Mutating a nanobody against ribosomal protein uL22

The target is large ribosomal subunit protein uL22 from Chloroflexota: MPTKAIFKNIRVSHKRIQLLANMVKGKNVNDALDILKFYPSPSAQHVYKAVKSAASNAENNDMLNPNRLVISTIFANKGLTIKRFKPMARGRAGRVSKFSSHLTVIVDEEA

The starting nanobody, numbered sequentially rather than by an antibody scheme: QVQLVESGGGSVQAGGSLRLSCVASGDIDSNGVLGWFRQAPGKEREGVAALRLRDGKTYYADSVKGRFTVSLDNAKNTVYLQMNSLKPEDTALYYCAALTIRFLPGGGVNAKLYWGQGTQVTVSA

Structure prediction before any mutation:
């Protein structure tokens, strides 16, 4: 009954993704998608795709009514941090960190 | 709690311009977003332009970049959409929208999207 989508290796920090997840947690999927389309943040597109994927899976695989779907669970985990080592002008340990996150979305029908 | 009233729709020939207005009333906090969606017959509603109140950051759909401008008049609580170089593909029902965002003490976020009733824009070839 619950339908999951997992998006891995999203090149957005955990903090940014978690804010967007909190904005849509518990909402009807259609309302959540409208919020994510509207919010002026590049990170919102990643969350949009994950929610839409979970909803499409629920409709196509479990034959659930897409208008009755809610986001029952949504969270981000910290993914691999990719450190790039460059000889900085100052010679210090010049690390450029590339953050990533894993986003899990679970949708279910309203009771 | 938030009410939105659009105006300024109508018919225009391709290449023309229109200016949509939306008067917002009710509590929209500084974390909120004002802007515009549109829906053509038989198509999904799509975001057109948005403006974040706190810092004025804007977003535009790729299909309208360079032609449309969203702006806000705080004194009148009015968000505008200036539409230039209109194309028949811009024909749609245009909705004003407001997103309210409230940060809760426990780290939760209460976000709610409000809609106007829509104003028709028709662009003839």
């Amino acid at each position: 009954m619950p339908t999951k989508a997992i998006f891995k290796n999203i090149r957005v920090s955990h903090k940014r993704i978690q804010l967007l997840a909190n904005m849509v947690k518990g909402k009807n999927v259609n309302d959540a998608l409208d919020i994510l389309k509207f919010y002026p943040s590049p990170s919102a597109q990643h969350v949009y795709k994950a929610v839409k994927s979970a909803a499409s899976n629920a409709e196509n695989n479990d034959m659930l009514n897409p208008n009755r779907l809610v986001i029952s669970t949504i969270f981000a985990n910290k993914g691999l941090t990719i450190k790039r080592f460059k000889p900085m002008a100052r010679g210090r340990a010049g690390r450029v960190s590339k953050f990533s996150s894993h986003l899990t979305v679970i949708v279910d029908e309203e009771a | 709690q938030v009410q939105l009233v659009e105006s300024g729709g109508g018919s225009v020939q391709a290449g023309g311009s229109l200016r949509l207005s939306c008067v917002a009333s009710g509590d929209i906090d500084s974390n909120g977003v004002l802007g515009w969606f549109r829906q053509a017959p038989g198509k999904e509603r799509e975001g057109v332009a948005a403006l974040r109140l706190r810092d004025g950051k804007t977003y535009y759909a790729d299909s309208v970049k360079g032609r449309f401008t969203v702006s806000l008049d705080n004194a009148k609580n009015t968000v505008y959409l200036q539409m230039n170089s209109l194309k028949p593909e811009d024909t749609a029902l245009y909705y004003c929208a407001a997103l309210t965002i409230r940060f809760l003490p426990g780290g939760g976020v209460n976000a709610k999207l409000y809609w106007g009733q829509g104003t028709q824009v028709t662009v003839s070839a």

Every structure here is a prediction, and every binding outcome is inferred from those structures rather than measured.

Should I prioritize Gly35 to Gln when choosing which nanobodies to make?

Result: No particular reason; predicted binding is about unchanged. Gly35, in CDR1, only grazes target Phe38, whereas glutamine hydrogen-bonds to that residue's backbone. Binder Glu44 also gains a salt bridge to target Lys37, and binder Leu99 reaches target Tyr39. However, binder Val33 and Ala97 lose target Phe38, and binder Phe37 loses target Lys37, so gains and losses may cancel. The starting design remains the template, the best so far, on which the next candidate is built.

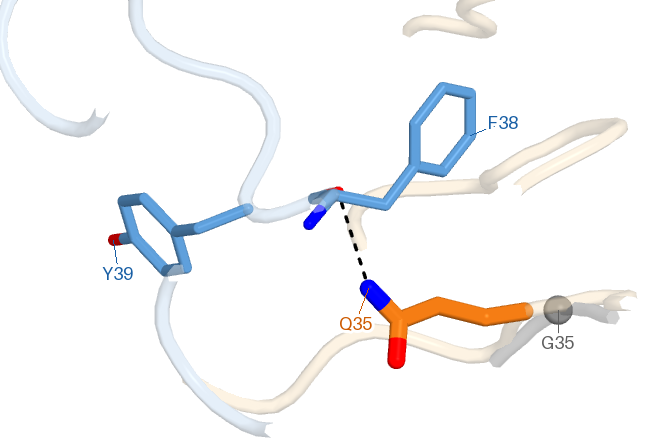
Gly35 to Gln near target Phe38 and Tyr39, with the old side chain gray, the new one orange and target residues blue. The close-ups each come from a single predicted structure, whose polar contacts are dashed; the description keeps to bonds found in a majority of the models.

Assess whether Val109 to Thr damages binding to the target.

Result: It doesn't; modelled binding is essentially stable. Threonine has much the same shape as valine and rests against target Asn22 and Met23 just as valine does, so this CDR3 site appears to tolerate a hydroxyl. Binder Phe37 loses target Lys37 at no evident cost. The template keeps Val109.

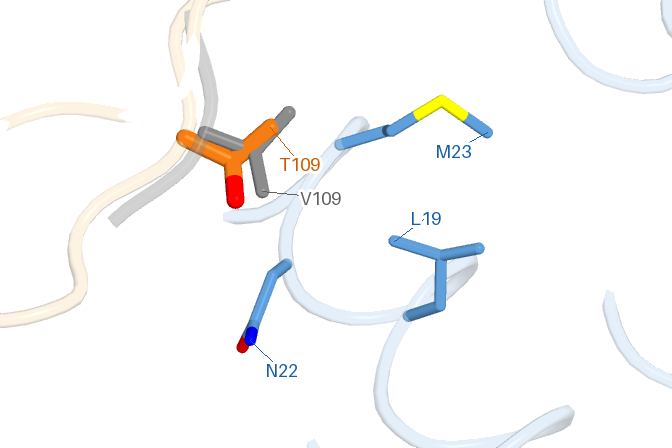
Val109 to Thr beside target Leu19, Asn22 and Met23.

Say whether combining Lys57 to Ser, Ala97 to Leu, Ala111 to Val and Leu113 to Val hurts or helps binding.

Result: It hurts, by prediction, and the candidate cannot be placed reliably on the target. In the template, Lys57 of CDR2 is peripheral, but the other mutated residues anchor CDR3. Ala97 meets target Phe38, Ala111 touches target Met23 and bonds through the backbone to Lys27, and Leu113 covers target Asp34, Ile35 and Phe38. Resizing them together may spoil the fit, though no single mutation can be blamed. None is kept.

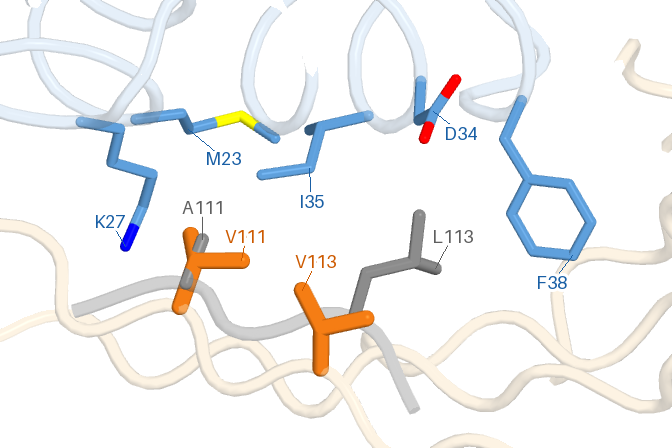
Ala111 to Val and Leu113 to Val among target Met23, Lys27, Asp34, Ile35 and Phe38.

Does a candidate with Leu34 to His, Leu99 to Tyr, Val109 to His and Leu113 to Arg deserve priority?

Result: No; predicted binding falls sharply. The model finds no dependable arrangement, so only the old contacts can guide us. Binder Leu99 and Leu113 both lie against target Ile35 and Phe38, a greasy patch where a larger phenol and a charged arginine could be hard to accommodate. The histidines, in CDR1 and CDR3, may also contribute. The template stands.

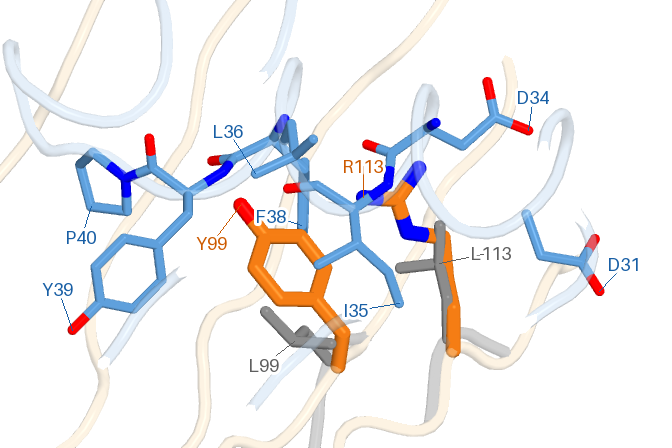
Leu99 to Tyr and Leu113 to Arg, laid onto the template's pose near target Asp34, Ile35, Phe38 and Tyr39.

Assess whether Val33 to Tyr together with Val109 to Ile damages binding.

Result: It doesn't; computed binding improves. Tyr33, in CDR1, keeps valine's contacts with target Phe38, Tyr39 and Pro40, but offers a broad ring that plausibly suits these cyclic side chains. Ile109 retains target Asn22 and Met23 and extends to Leu19. Binder Glu44 also gains a salt bridge to target Lys37. The credit belongs to the pair, and this candidate becomes the template.

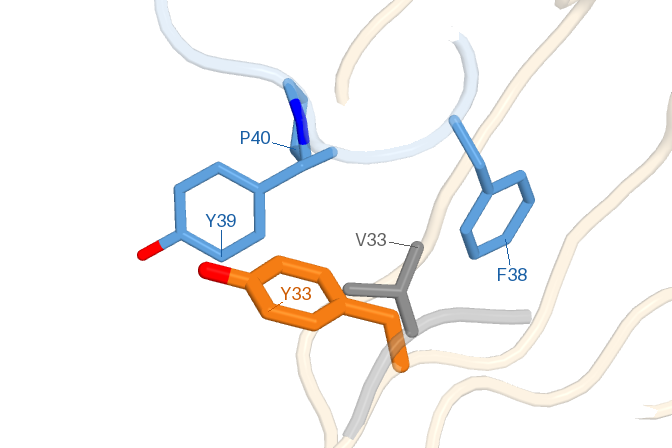
Val33 to Tyr beside target Phe38, Tyr39 and Pro40.

Do Tyr33 to Lys, Leu99 to Pro, Ile109 to Phe and Leu113 to Asn, made together, hurt or help?

Result: They hurt predicted binding badly, leaving no trustworthy model of the complex. Tyr33, Leu99 and Leu113 all surround target Phe38 in the template. Lysine and asparagine would bring polarity to that patch, proline could distort CDR3, and phenylalanine might crowd target Leu19, Asn22 and Met23. These possibilities cannot be separated, and the candidate is dropped.

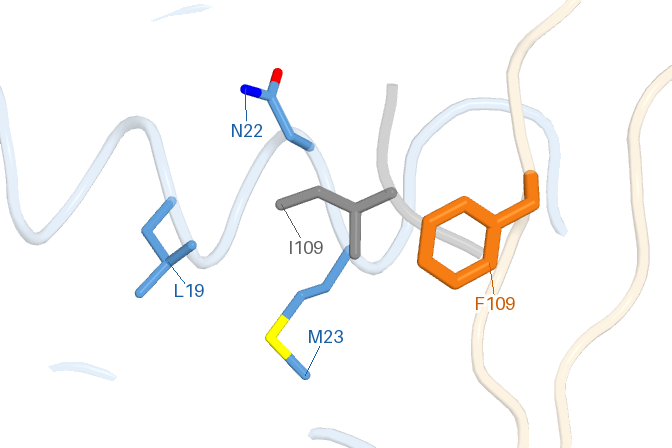
Ile109 to Phe, overlaid on the template's pose beside target Leu19, Asn22 and Met23.

Should I prioritize Ala97 to Val?

Result: Yes; binding is predicted to rise. Both residues touch target Phe38 from the base of CDR3, and no new partner appears. Valine's extra methyl groups probably fill the space beside the ring more snugly. Leucine here was part of a weaker candidate with other mutations, so it is unclear whether still more bulk would fit. Val97 joins the template.

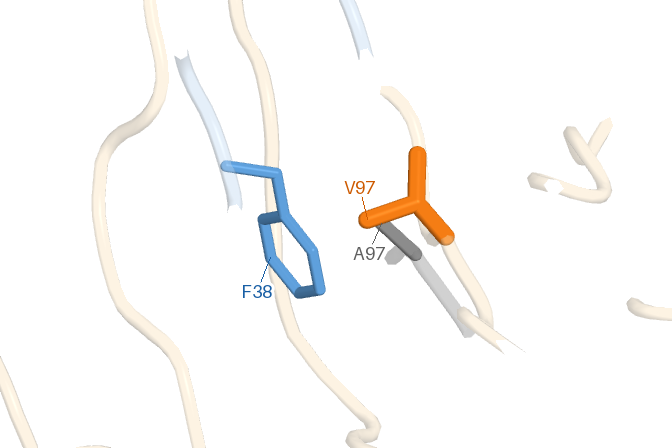
Ala97 to Val next to target Phe38.

Assess whether the combination of Tyr33 to Trp, Gly35 to Leu, Val97 to Ala and Leu113 to Val damages binding.

Result: It does; modelled binding suffers greatly, and the nanobody's placement becomes uncertain. All these positions border target Phe38. The candidate adds bulk on the CDR1 side and removes it on the CDR3 side, which may deform the cradle around the ring. It also undoes the favorable Val97, although that need not explain the whole loss. The template is unchanged.

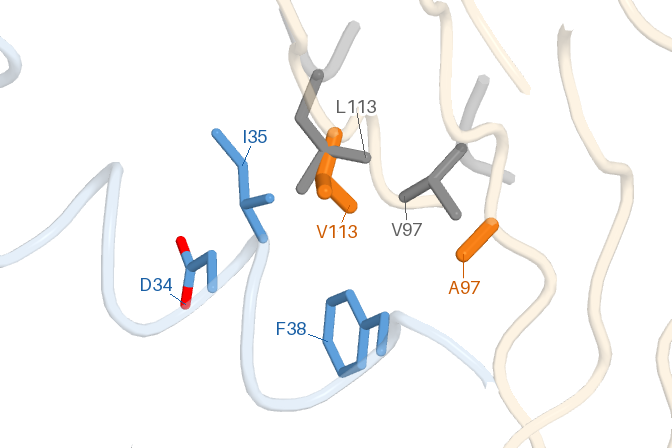
Leu113 to Val and Val97 to Ala near target Asp34, Ile35 and Phe38.

Say whether Lys112 to Asn hurts or helps binding.

Result: Neither; the prediction hardly moves. Lys112, in CDR3, has no lasting contact with the target, and asparagine merely brushes target Lys27. Removing a positive charge near a target lysine is chemically reasonable, but brings no clear benefit by itself. The template keeps Lys112.

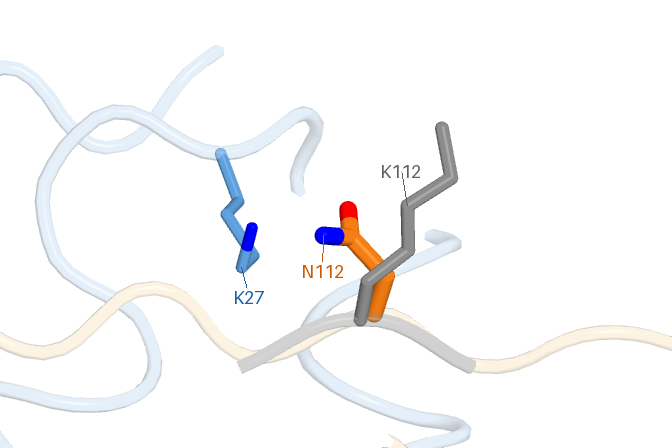
Lys112 to Asn near target Lys27.

Should Asn31 to Asp with Tyr33 to Val move up my list of nanobodies to make?

Result: No; expected binding drops steeply. Binder position 31, in CDR1, has no persistent target contact in either form, and Val33 still meets target Phe38, Tyr39 and Pro40. The visible losses are in the framework: binder Phe37 leaves target Lys37, and Glu44 loses its salt bridges to target Lys37 and Lys52. The smaller side chain at 33 may let the nanobody shift, but the new charge at 31 could matter too. Neither mutation is kept.

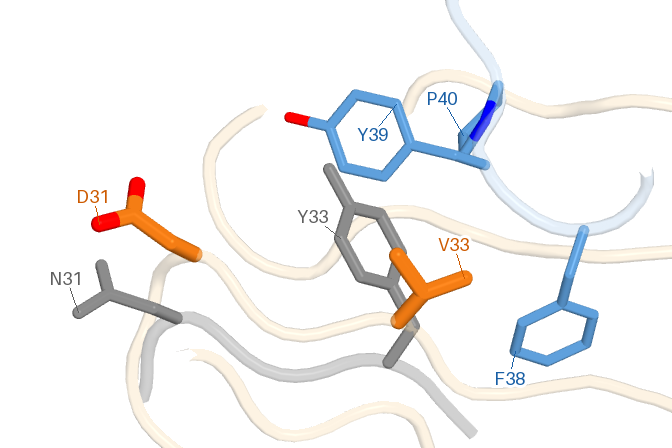
Tyr33 to Val and Asn31 to Asp, shown with target Phe38, Tyr39 and Pro40.

Do Leu34 to Pro, Gly108 to Arg, Asn110 to Asp and Lys112 to Asn together damage binding?

Result: They don't; predicted binding improves. Asn112 now hydrogen-bonds to target Lys27, and binder Leu99 gains target Tyr39. Asp110 only skims Lys27, as asparagine did, though its negative charge may suit that neighbor. Pro34 stays marginal to target Phe38, and Arg108 makes no regular contact. Since Asn112 alone was neutral, the gain seems to need at least one of its companions, perhaps through a change in loop shape. The whole set enters the template.

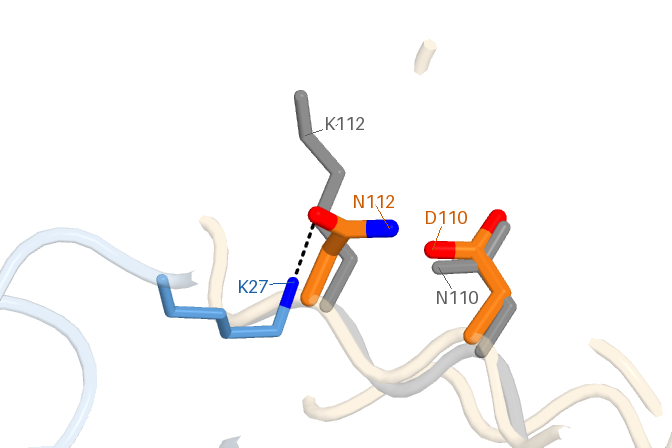
Asn110 to Asp and Lys112 to Asn around target Lys27.

Say whether Pro34 to Leu with Phe103 to Ile hurts or helps.

Result: It hurts in the model. Binder position 34 is at the fringe of target Phe38 either way, while isoleucine at 103, in CDR3, gives up a faint contact with target Leu19. Binder Leu99 also loses target Tyr39, the contact that arrived with the set containing Pro34. Proline may therefore help indirectly, but its effect is not isolated. The template retains Pro34 and Phe103.

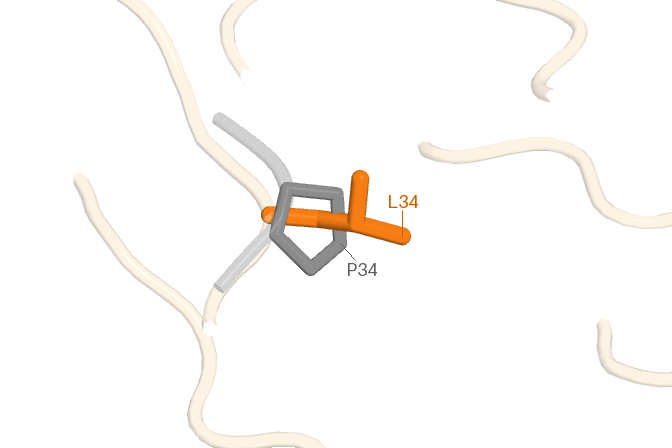
Pro34 to Leu, with no target residue near enough to be drawn.

Is Leu113 to Val worth prioritizing?

Result: No; computed binding falls a long way. Leucine spans target Asp34, Ile35 and Phe38, whereas the shorter valine reaches only Ile35. Binder Glu44 also loses its salt bridge to target Lys52. Both side chains are hydrophobic, so reach appears to be what matters. This mutation may also account for part of the loss in the earlier combinations that contained it. Leu113 stays.

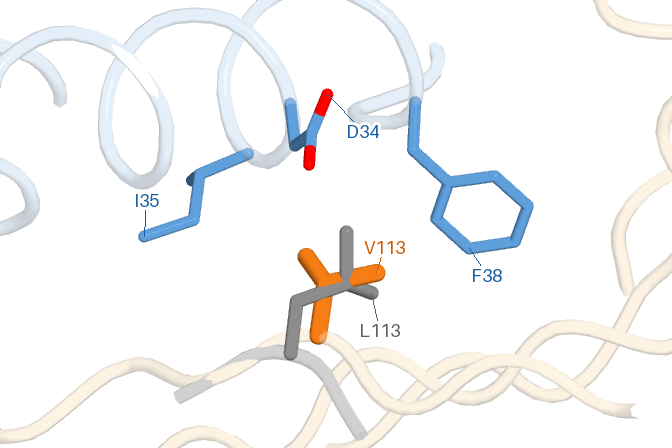
Leu113 to Val beside target Asp34, Ile35 and Phe38.

Assess whether Tyr33 to Val plus Asp110 to Asn damages binding.

Result: It does; predicted binding suffers. Val33 holds on to target Phe38 and Pro40 but loses Tyr39. Asn110 remains at the edge of target Lys27, now without a complementary charge. Either change could contribute, although both candidates that return to Val33 fare worse, which suggests the ring is useful. The template stays as it is.

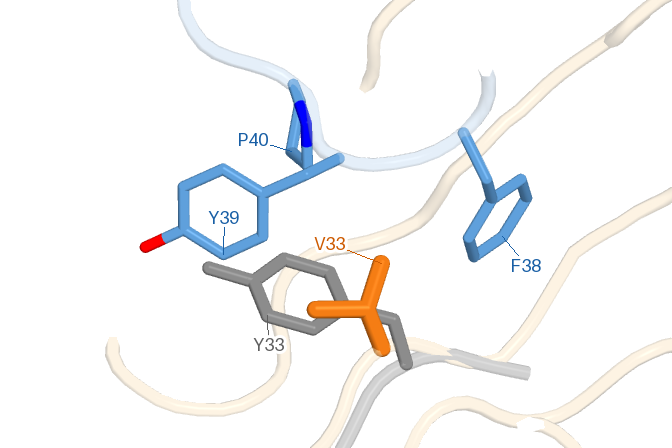
Tyr33 to Val beside target Phe38, Tyr39 and Pro40.

Does Leu99 to Phe hurt or help binding?

Result: It hurts, according to the prediction. Phenylalanine keeps leucine's contacts with target Ile35, Phe38 and Tyr39 and adds Met23, so the contacts alone do not explain the decline. A rigid, flat ring may fit this recess less comfortably than a branched aliphatic chain. Leu99 is retained.

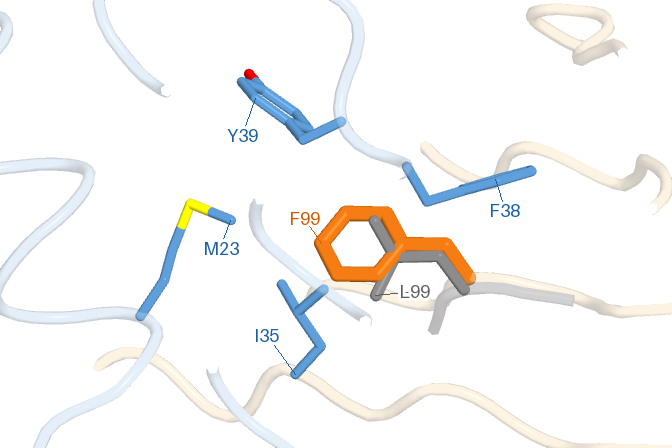
Leu99 to Phe among target Met23, Ile35, Phe38 and Tyr39.

Should I give priority to Tyr33 to Gln?

Result: No; modelled binding falls. Glutamine still touches target Phe38 and Pro40 and adds a hydrogen bond to the Phe38 backbone, but both it and binder Leu99 lose target Tyr39. This lone mutation shows that tyrosine is preferred over glutamine, probably because the new bond cannot replace the ring's broad contact. Tyr33 stays.

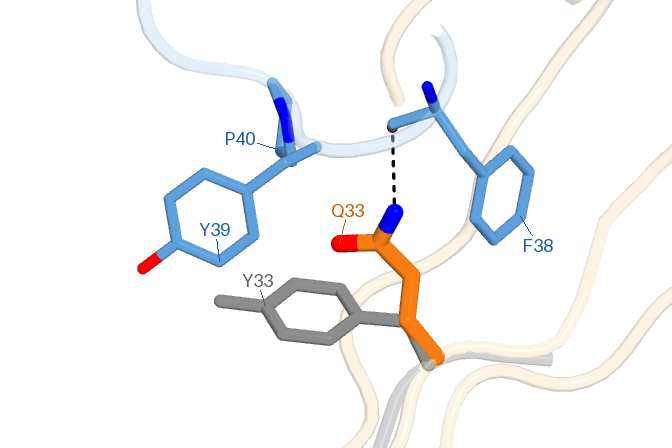
Tyr33 to Gln next to target Phe38, Tyr39 and Pro40.

Assess whether Gly35 to Tyr, Ile101 to Met, Gly107 to Tyr and Ala111 to Trp jointly damage binding.

Result: They do; predicted binding is far weaker, and no reliable complex emerges. In the template, binder Gly35 sits near target Phe38, Gly107 near target Asn22, and Ala111 against target Met23 and Lys27. Large rings at these small sites could clash or reshape the loops, while methionine could disturb Ile101's contacts with target Met23 and Tyr39. The cause is unresolved, and none is adopted.

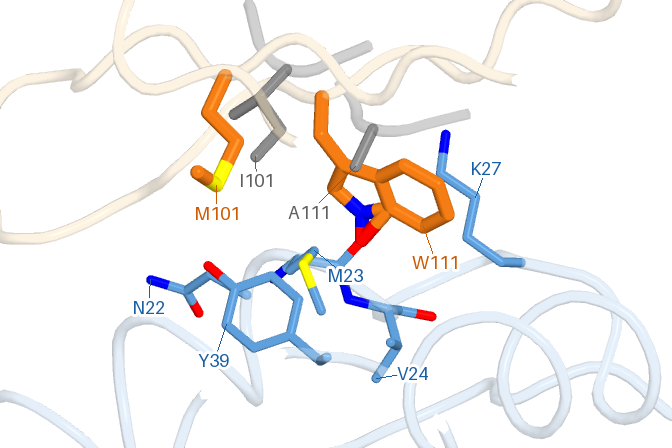
Ala111 to Trp and Ile101 to Met near target Asn22, Met23, Val24, Lys27 and Tyr39.

The best design overall is the template carrying Val33 to Tyr, Leu34 to Pro, Ala97 to Val, Gly108 to Arg, Val109 to Ile, Asn110 to Asp and Lys112 to Asn. It is predicted to bind far better than the start, with a confidently modelled interface.

Its sequence is: QVQLVESGGGSVQAGGSLRLSCVASGDIDSNGYPGWFRQAPGKEREGVAALRLRDGKTYYADSVKGRFTVSLDNAKNTVYLQMNSLKPEDTALYYCVALTIRFLPGGRIDANLYWGQGTQVTVSA

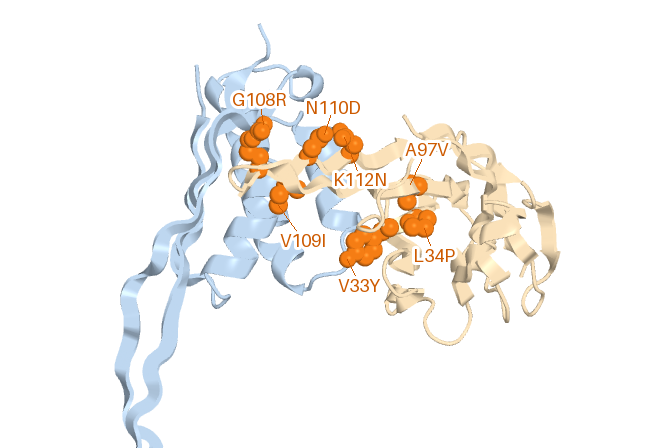
The final complex, with the target pale blue, the nanobody pale orange and side chains that differ from the start as orange spheres.

The predictions favor a binder that closely surrounds target Phe38 and its neighbors Ile35, Tyr39 and Pro40. That means tyrosine at binder position 33, valine at 97, and leucine at both 99 and 113, supported by binder Phe37, Ala50 and Tyr59. Beside this core, binder Ile101, Ile109 and Ala111 cover target Met23. Polar contacts lie around the rim: binder Ala111 and Asn112 hydrogen-bond to target Lys27, Arg45 bonds through the backbone to target Lys37, and Glu44 pairs with target Lys37 and Lys52. Pro34, Arg108, Asp110 and Asn112 are favored as a group.

The same predictions argue against shortening Leu113, putting phenylalanine at 99, trading the ring at 33 for glutamine, or making several drastic changes in size or polarity at once. An extra contact or hydrogen bond is not enough by itself; the modelled interface seems to reward side chains that fit their space and preserve the packing around them.